The target is the S1 motif domain of exoribonuclease 2 from Buchnera aphidicola subsp. Baizongia pistaciae.

Target sequence: KNSFNAEIIDVFRSGIRVRSLKNGANIFIPSSFLHNIRNELLCHQDQGIVYINDKKMYSVSDIIQVKLINIRTQTRNLIGKPV

Starting nanobody, numbered sequentially along its chain: QVQLVESGGGLVQAGDSLRLSCAASGRTFSTYAMGWFRQALGKEREFVAVISGSGGITYYTDSVKGRFTISRDNAKNTVYLQMNSLKPEDTAVYYCARGPLKPNQVSTLEGRYDYWGQGTQVTVSS

This is the structural model for those sequences.
Amino acid sequence: KNSFNAEIIDVFRSGIRVRSLKNGANIFIPSSFLHNIRNELLCHQDQGIVYINDKKMYSVSDIIQVKLINIRTQTRNLIGKPV
Amino acid sequence: QVQLVESGGGLVQAGDSLRLSCAASGRTFSTYAMGWFRQALGKEREFVAVISGSGGITYYTDSVKGRFTISRDNAKNTVYLQMNSLKPEDTAVYYCARGPLKPNQVSTLEGRYDYWGQGTQVTVSS
């Protein structure tokens, strides 16, 4: 229901950072929300590419649909998940 | 294996409209992102418009927003680019492209697209 388009702007070992195309907000997507089998997932930070089973699944400049999962009350950090 | 054939290009005057079509062979059209890229003489190829396999994401380069509309008809394995209010700056060869992205995913980077058409010329005179 509350999903929006976002551009992938960074890849980290812990997940990806995306920017909402609706309002510009930065949203973190943890690697566990990208794939649930850790041995199959590689977040390659220098390349800006997330591989799953050796295939490029996400990359900087890709646009994906994202929904918000949580807003941490202390820091107001935004956590999201691909739809 | 996969072939993309663009059509609908031509010579028009500024302010006119054109509709480009890209017919794709193969069974998996509905799962792949499709895009239109263009290359003007002496320039690098640039992103114009992209649409996800599901059709749920469309995205446009700034210079065409509000004037161009990308759409797809998965039953006909065809992607379209409706180009309204054409300007001389839109003169280019327009290429259709397909990429193995997820159904709810697109990219503005040409390197994410693995199959390309031969292009159709669009020329807009003033």

Nothing here is measured in a lab: every structure and every effect on binding is a computer prediction.

## Design 1

Would T58I/Y59W/K102R strengthen the starting nanobody's grip on the target? Yes, predicted binding strengthens, making this the best design so far.

In CDR3, Arg102 keeps lysine's contact with the target's Met57 and hydrogen bond to Tyr58, and adds packing on Tyr58 and a hydrogen bond to the Val83 backbone. Arginine's broad, donor-rich tip may help, though it is not tested alone. In CDR2, Trp59 covers the target's Leu21 and Ile63 as tyrosine did, and position 58 makes no lasting contact either way.

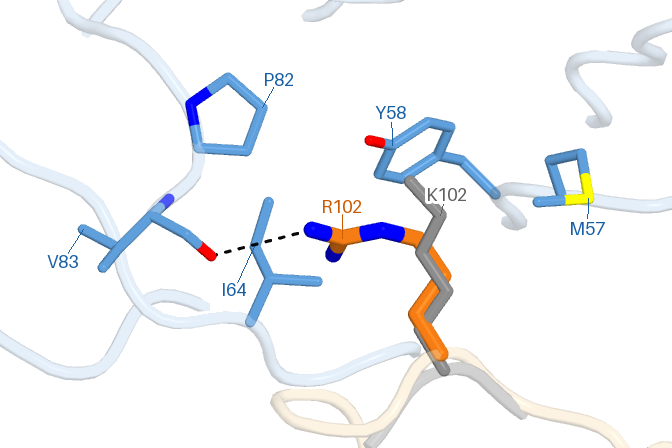
K102R, with the old side chain in gray, the new one in orange, and target residues including Met57, Tyr58 and Val83 in blue. Each close-up shows one of several predicted models, with close polar atoms joined by dashes; the text counts only contacts that most of the models share.

## Design 2

Is S107K/T108A favorable or unfavorable for binding? It is predicted to be highly unfavorable.

CDR3's Ser107 had hydrogen-bonded to the target's Asp62, while Thr108 grazed Ser61 and Ile63. The variant cannot be placed reliably, so its contacts are unknown. Lysine complements aspartate in charge, but may be too long for serine's spot.

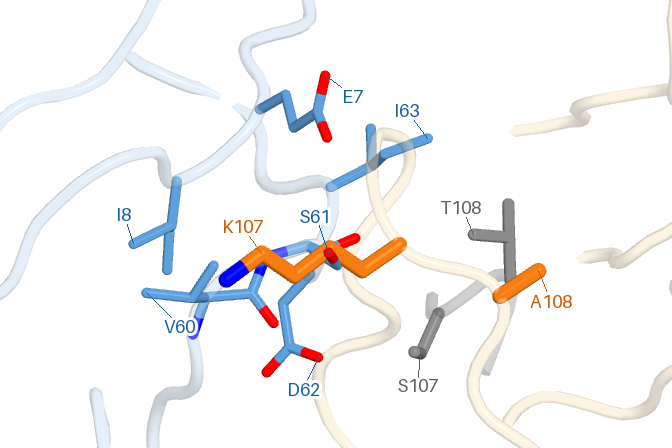
S107K/T108A overlaid on the earlier pose, near the target's Ser61, Asp62 and Ile63.

## Design 3

Does I57L/W59I/R102A gain or lose affinity relative to the best design so far? It loses a great deal of predicted affinity.

In CDR2, Leu57 keeps the target's Asn5, Ile63 and Ile64 but misses Gln65, and Ile59 keeps Ile63 but misses Leu21. Ala102 retains none of arginine's contacts, and the binder's Gln105 and Ser107 lose their hydrogen bonds to the target's Asp62. The damage is too widespread to assign to one substitution.

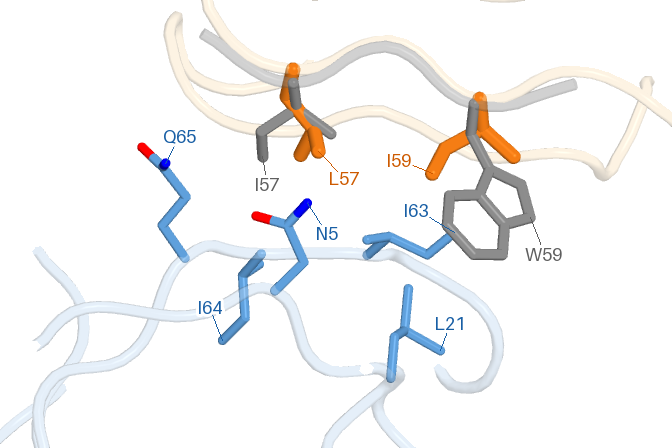
I57L/W59I beside the target's Asn5, Leu21, Ile63, Ile64 and Gln65.

## Design 4

Would I57R/L109G tighten the binder's hold? No, the modelled hold is much weaker.

The binder's Ile57 had rested on the target's Asn5, Ile63, Ile64 and Gln65, and CDR3's Leu109 on Ser61. No trustworthy pose emerges. Plausibly, a charged arginine suits the isoleucine-centered patch poorly, or glycine leaves the loop too flexible.

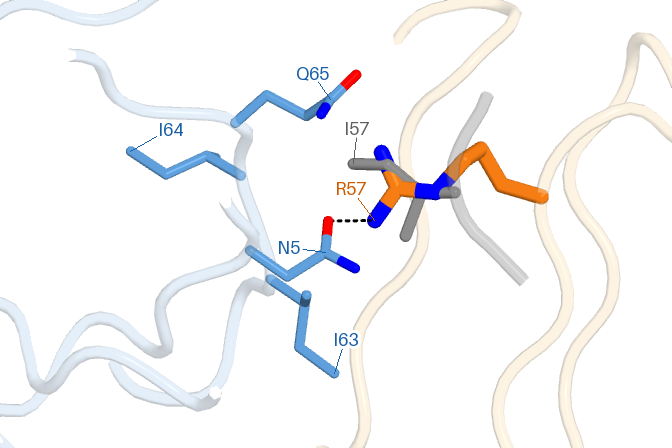
I57R beside the target's Asn5, Ile63, Ile64 and Gln65.

## Design 5

Does L109V/R112I help or hurt binding? It hurts badly in the prediction.

CDR3's Arg112 had formed a salt bridge with the target's Asp62 and packed on Ser59. Isoleucine cannot pair with a charge and only brushes Ser59. Val109 skims the target's Val60 and Ser61, where leucine had packed on Ser61. The missing salt bridge is the likelier cause.

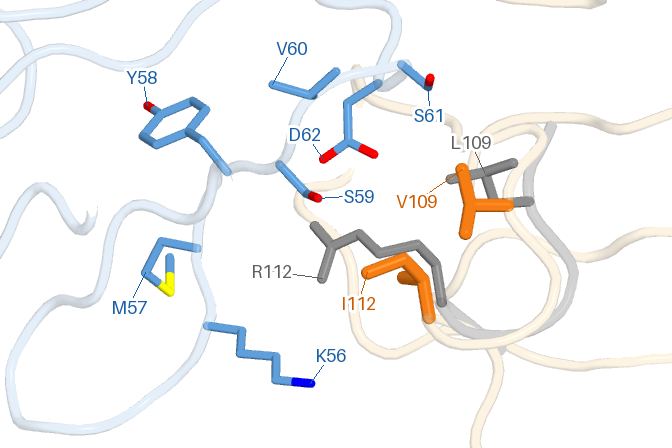
L109V/R112I near the target's Ser59, Val60, Ser61 and Asp62.

## Design 6

Does affinity rise or fall with R102F/L109Y? Computed affinity falls sharply.

Phe102 still lies against the target's Met57 and Tyr58, but its ring cannot make arginine's hydrogen bonds to Tyr58 and the Val83 backbone. Tyr109 meets the target's Ser61 more lightly than leucine did. This suggests that packing alone is not enough at 102, although either substitution could contribute.

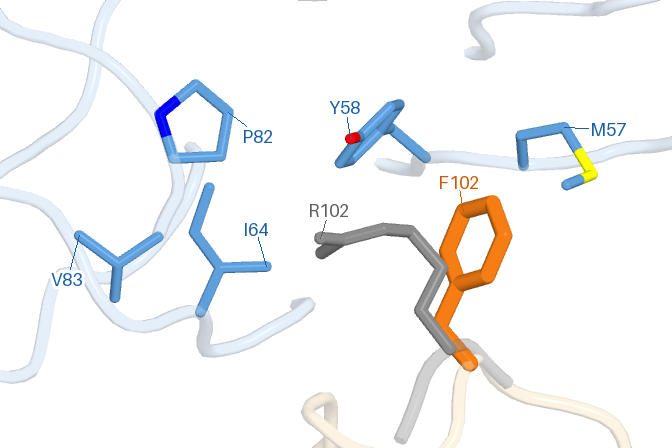
R102F beside the target's Met57, Tyr58 and Val83.

## Design 7

Would N104S/Q105F strengthen the grip? No, the predicted grip weakens greatly.

In CDR3, Asn104 had hydrogen-bonded to the target's Val83 backbone. Gln105 had bonded to both the Met57 backbone and Asp62, while packing on Asp62 and Ile64. The new pose is too uncertain to read, but phenylalanine has no polar group to replace that bridging amide.

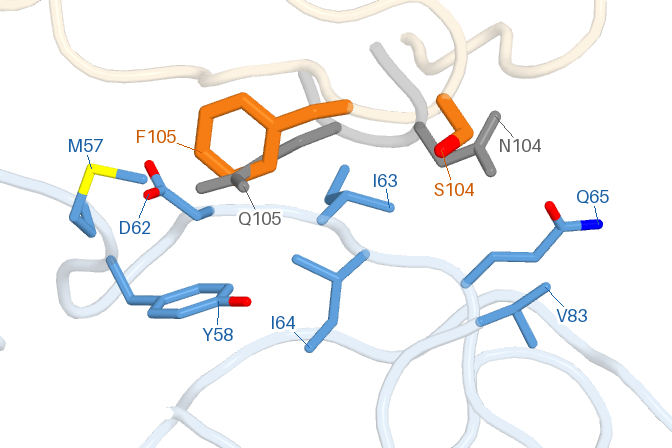
N104S/Q105F near the target's Met57, Asp62, Ile64 and Val83.

## Design 8

Is T31N/W59Y/R102G favorable or unfavorable? It is computed to be very unfavorable.

Position 31 in CDR1 has no stable contact before or after, and Tyr59 covers the target's Leu21 and Ile63 just as tryptophan did. Gly102 gives up all of arginine's contacts, and the binder's Gln105 stops packing on the target's Asp62. Removing the side chain at 102 probably explains most of the loss.

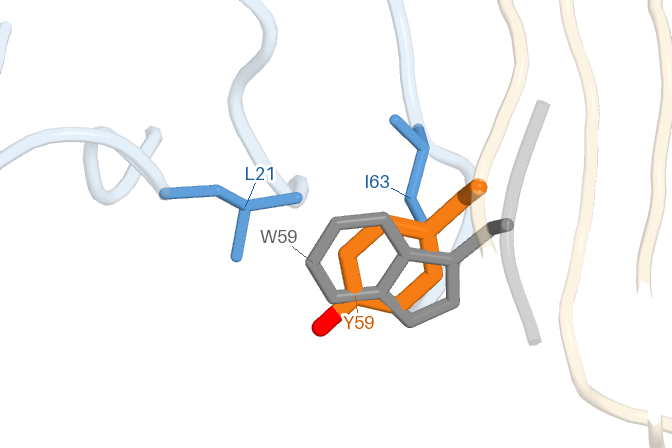
W59Y beside the target's Leu21 and Ile63.

## Design 9

Does W59Y/N104L gain or lose affinity? It gains predicted affinity and becomes the best design so far.

Leu104 trades asparagine's hydrogen bond to the target's Val83 backbone for packing on Gln65 and Val83, plus a backbone-to-backbone bond with Gln65. Tyr59 stays on the target's Ile63, leaves Leu21 and hydrogen-bonds to Asn5. Elsewhere, the binder's Leu101 reaches the target's Met57, while Ile57 slips off Ile63 and Gln65 and Ser107 loses its bond to Asp62. Leucine's added packing may outweigh these losses, but tyrosine could share the credit.

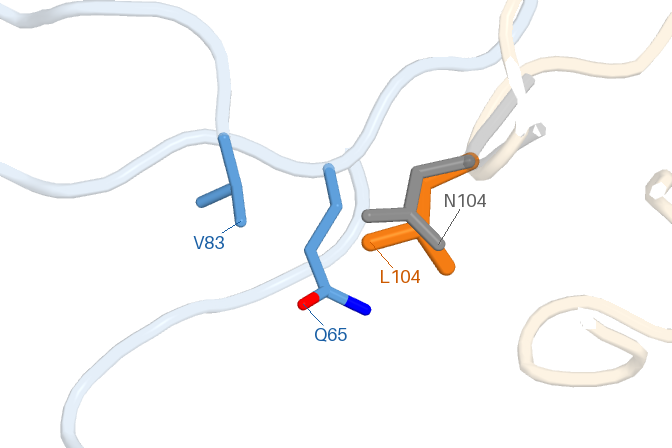
N104L beside the target's Gln65 and Val83.

## Design 10

Would Y59P/L109P improve the hold on the target? No, it is expected to be far weaker.

The substitutions remove Tyr59, which met the target's Asn5 and Ile63, and Leu109, which met Ser61. No dependable pose results. Proline restricts the backbone and lacks an amide hydrogen, so it may distort either loop.

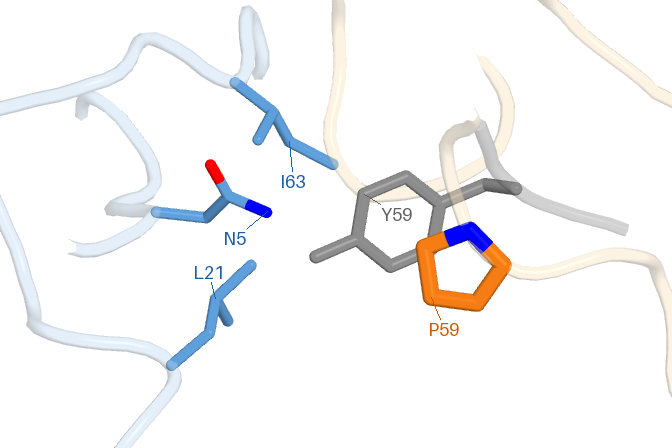
Y59P overlaid on the earlier pose, near the target's Asn5, Leu21 and Ile63.

## Design 11

Is P100D/L109W good or bad for binding? It is good in the prediction, and this is now the best design so far.

In CDR3, Pro100 had only grazed the target's Asp62, whereas Asp100 forms a salt bridge with Lys55. Trp109 replaces leucine's packing on the target's Ser61 with faint contact across Ile49, Ser59 and Ser61. The binder's Ser107 gains hydrogen bonds to the target's Asp62 and Ser61 backbone, and Ile57 returns to Ile63.

In exchange, the binder loses Tyr59's bond to Asn5, Leu101's packing on Met57 and Leu104's backbone bond with Gln65. The new charge pair is a plausible source of the gain, though not an isolated one.

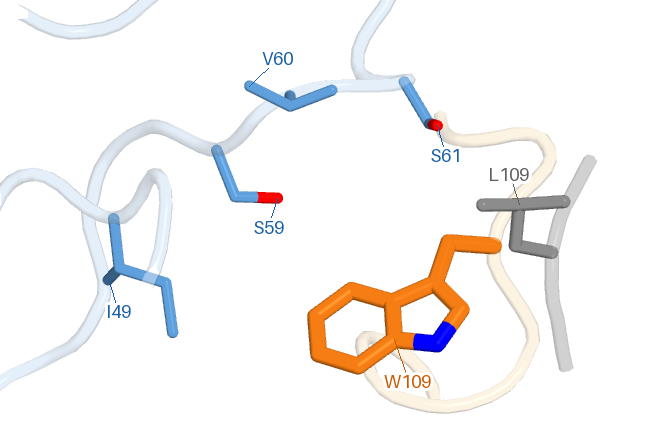
L109W near the target's Ile49, Ser59, Val60 and Ser61.

## Design 12

Does D100P/L104N gain or lose affinity? It loses predicted affinity, so the best design so far stands.

Restoring Pro100 removes the salt bridge to the target's Lys55. Asn104 only brushes the target's Ile63, Ile64 and Gln65, where leucine had packed on Gln65. The binder's Arg102 also loses its bond to the Val83 backbone, and Arg112 its packing on Asp62. Since Trp109 remains, the Asp100 and Leu104 pair appears to matter, though their shares are unknown.

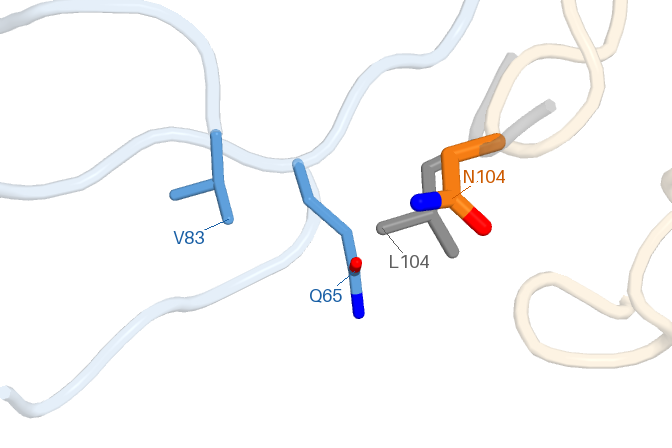
L104N beside the target's Gln65 and Val83.

## Design 13

Would I57Q/R102M/T108Q strengthen binding? No, modelled binding drops steeply.

No convincing pose is found, so only the old contacts offer clues. Glutamine brings polarity to where Ile57 covered the target's Ile63 and Ile64. Methionine cannot reproduce Arg102's hydrogen bonds to Tyr58 and Val83. Thr108 had bonded to the target's Ser61 backbone to backbone, which a new side chain would disturb only indirectly.

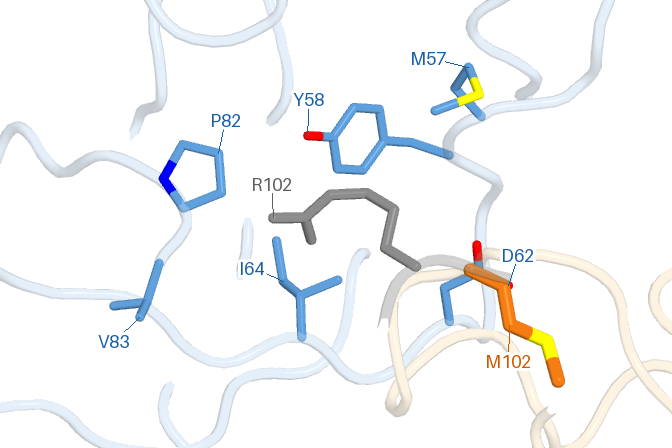
R102M overlaid on the earlier pose, near the target's Met57, Tyr58 and Val83.

## Design 14

Is L104T/T108N favorable or unfavorable? The prediction is strongly unfavorable.

Leu104 had packed on the target's Gln65, and Thr108 had made the backbone bond with Ser61. The variant's placement is unreliable. Threonine offers less nonpolar surface than leucine, but the old contacts do not explain so large a drop.

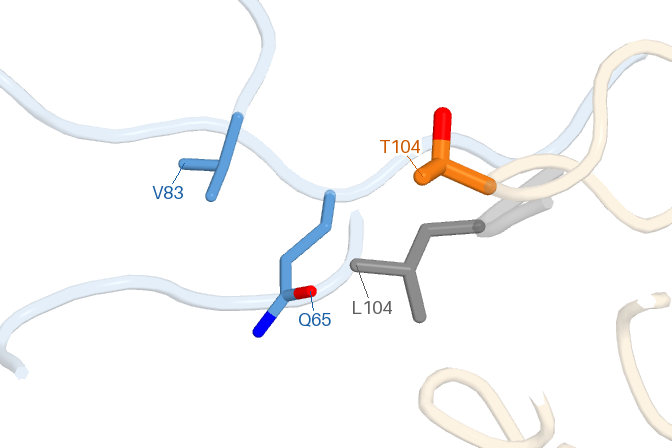
L104T beside the target's Gln65 and Val83.

## Design 15

Does D100W/Q105V raise or lower affinity? It lowers computed affinity drastically.

Tryptophan cannot replace Asp100's salt bridge to the target's Lys55, and valine cannot make Gln105's side-chain hydrogen bonds at Met57 and Asp62. No credible pose remains. An uncharged proline at 100 was compatible with a defined pose, which casts suspicion on Val105 or on tryptophan's bulk.

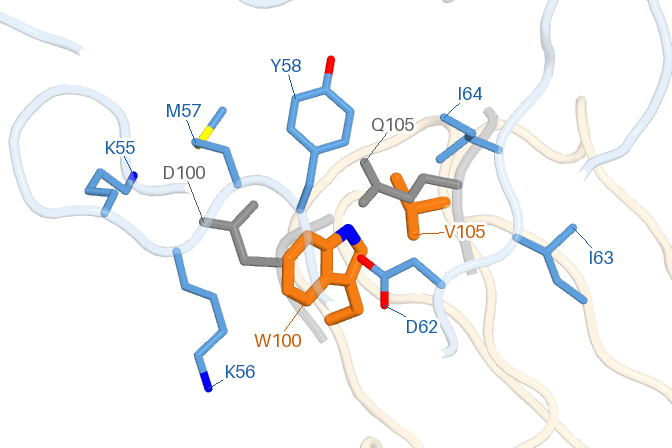
D100W/Q105V near the target's Lys55, Met57, Asp62 and Ile64.

## Design 16

Would L104F/R112L strengthen the grip? No, the expected grip is much weaker.

Phe104 keeps leucine's packing on the target's Gln65, adding Val83 and a backbone bond with Gln65. Arg112 had tied together the target's Asp62, Ser59 and the Lys56 and Met57 backbones through a salt bridge and hydrogen bonds, whereas Leu112 merely packs on Lys56 and Tyr58.

The binder's Gln105 gains packing on the target's Tyr58, and Trp109 on Ile49 and Lys56. However, Tyr59 leaves Leu21, and Arg102 and Ser107 lose their bonds to the Val83 and Ser61 backbones. Extra packing apparently cannot make up for arginine's polar network.

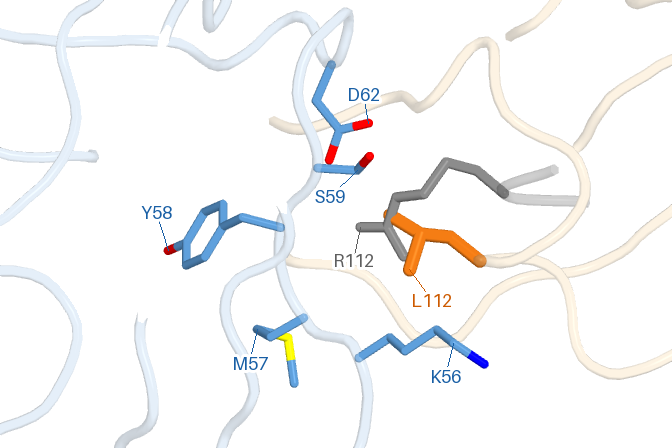
R112L near the target's Lys56, Met57, Tyr58, Ser59 and Asp62.

## What this target wants

Design 11 is the best overall. It carries T58I/P100D/K102R/N104L/L109W, with position 59 back at tyrosine, and is predicted to bind far better than the start, with a confidently modelled interface.

Final sequence: QVQLVESGGGLVQAGDSLRLSCAASGRTFSTYAMGWFRQALGKEREFVAVISGSGGIIYYTDSVKGRFTISRDNAKNTVYLQMNSLKPEDTAVYYCARGDLRPLQVSTWEGRYDYWGQGTQVTVSS

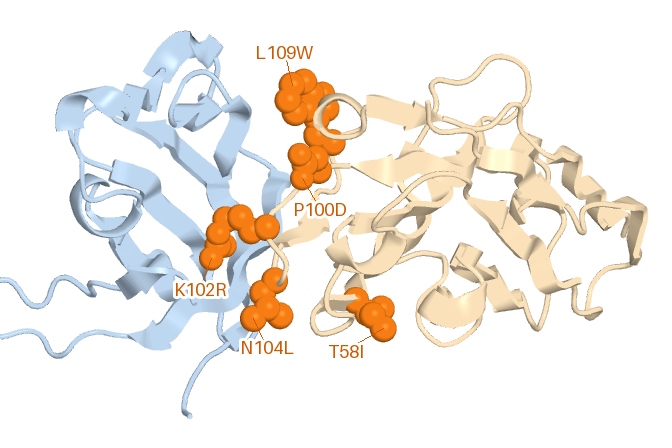
The final complex, with the target in pale blue, the binder in pale orange and side chains that differ from the start as orange spheres.

The predictions favor a CDR3 that surrounds the target's Asp62 with polar partners: Gln105, small Ser107 and positively charged Arg112. The binder's Val106 and Thr108 pair backbone to backbone with the target's Ile63 and Ser61. Around this core, they favor a long hydrogen-bond donor, Arg102, reaching the target's Tyr58 and Val83, and an acidic Asp100 facing Lys55.

Packing comes from the binder's Leu104 on the target's Gln65, and from CDR2, with Ile57 on Ile63 and Ile64 and an aromatic residue at 59 on Leu21 and Ile63. Ile58 and Trp109 are carried along with little direct contact.

The predictions argue against nonpolar replacements at binder positions 102, 105 and 112, polar ones at 57, a long side chain at 107, and proline at 59 or 109. Because every design combines substitutions, these single-position preferences remain inferences.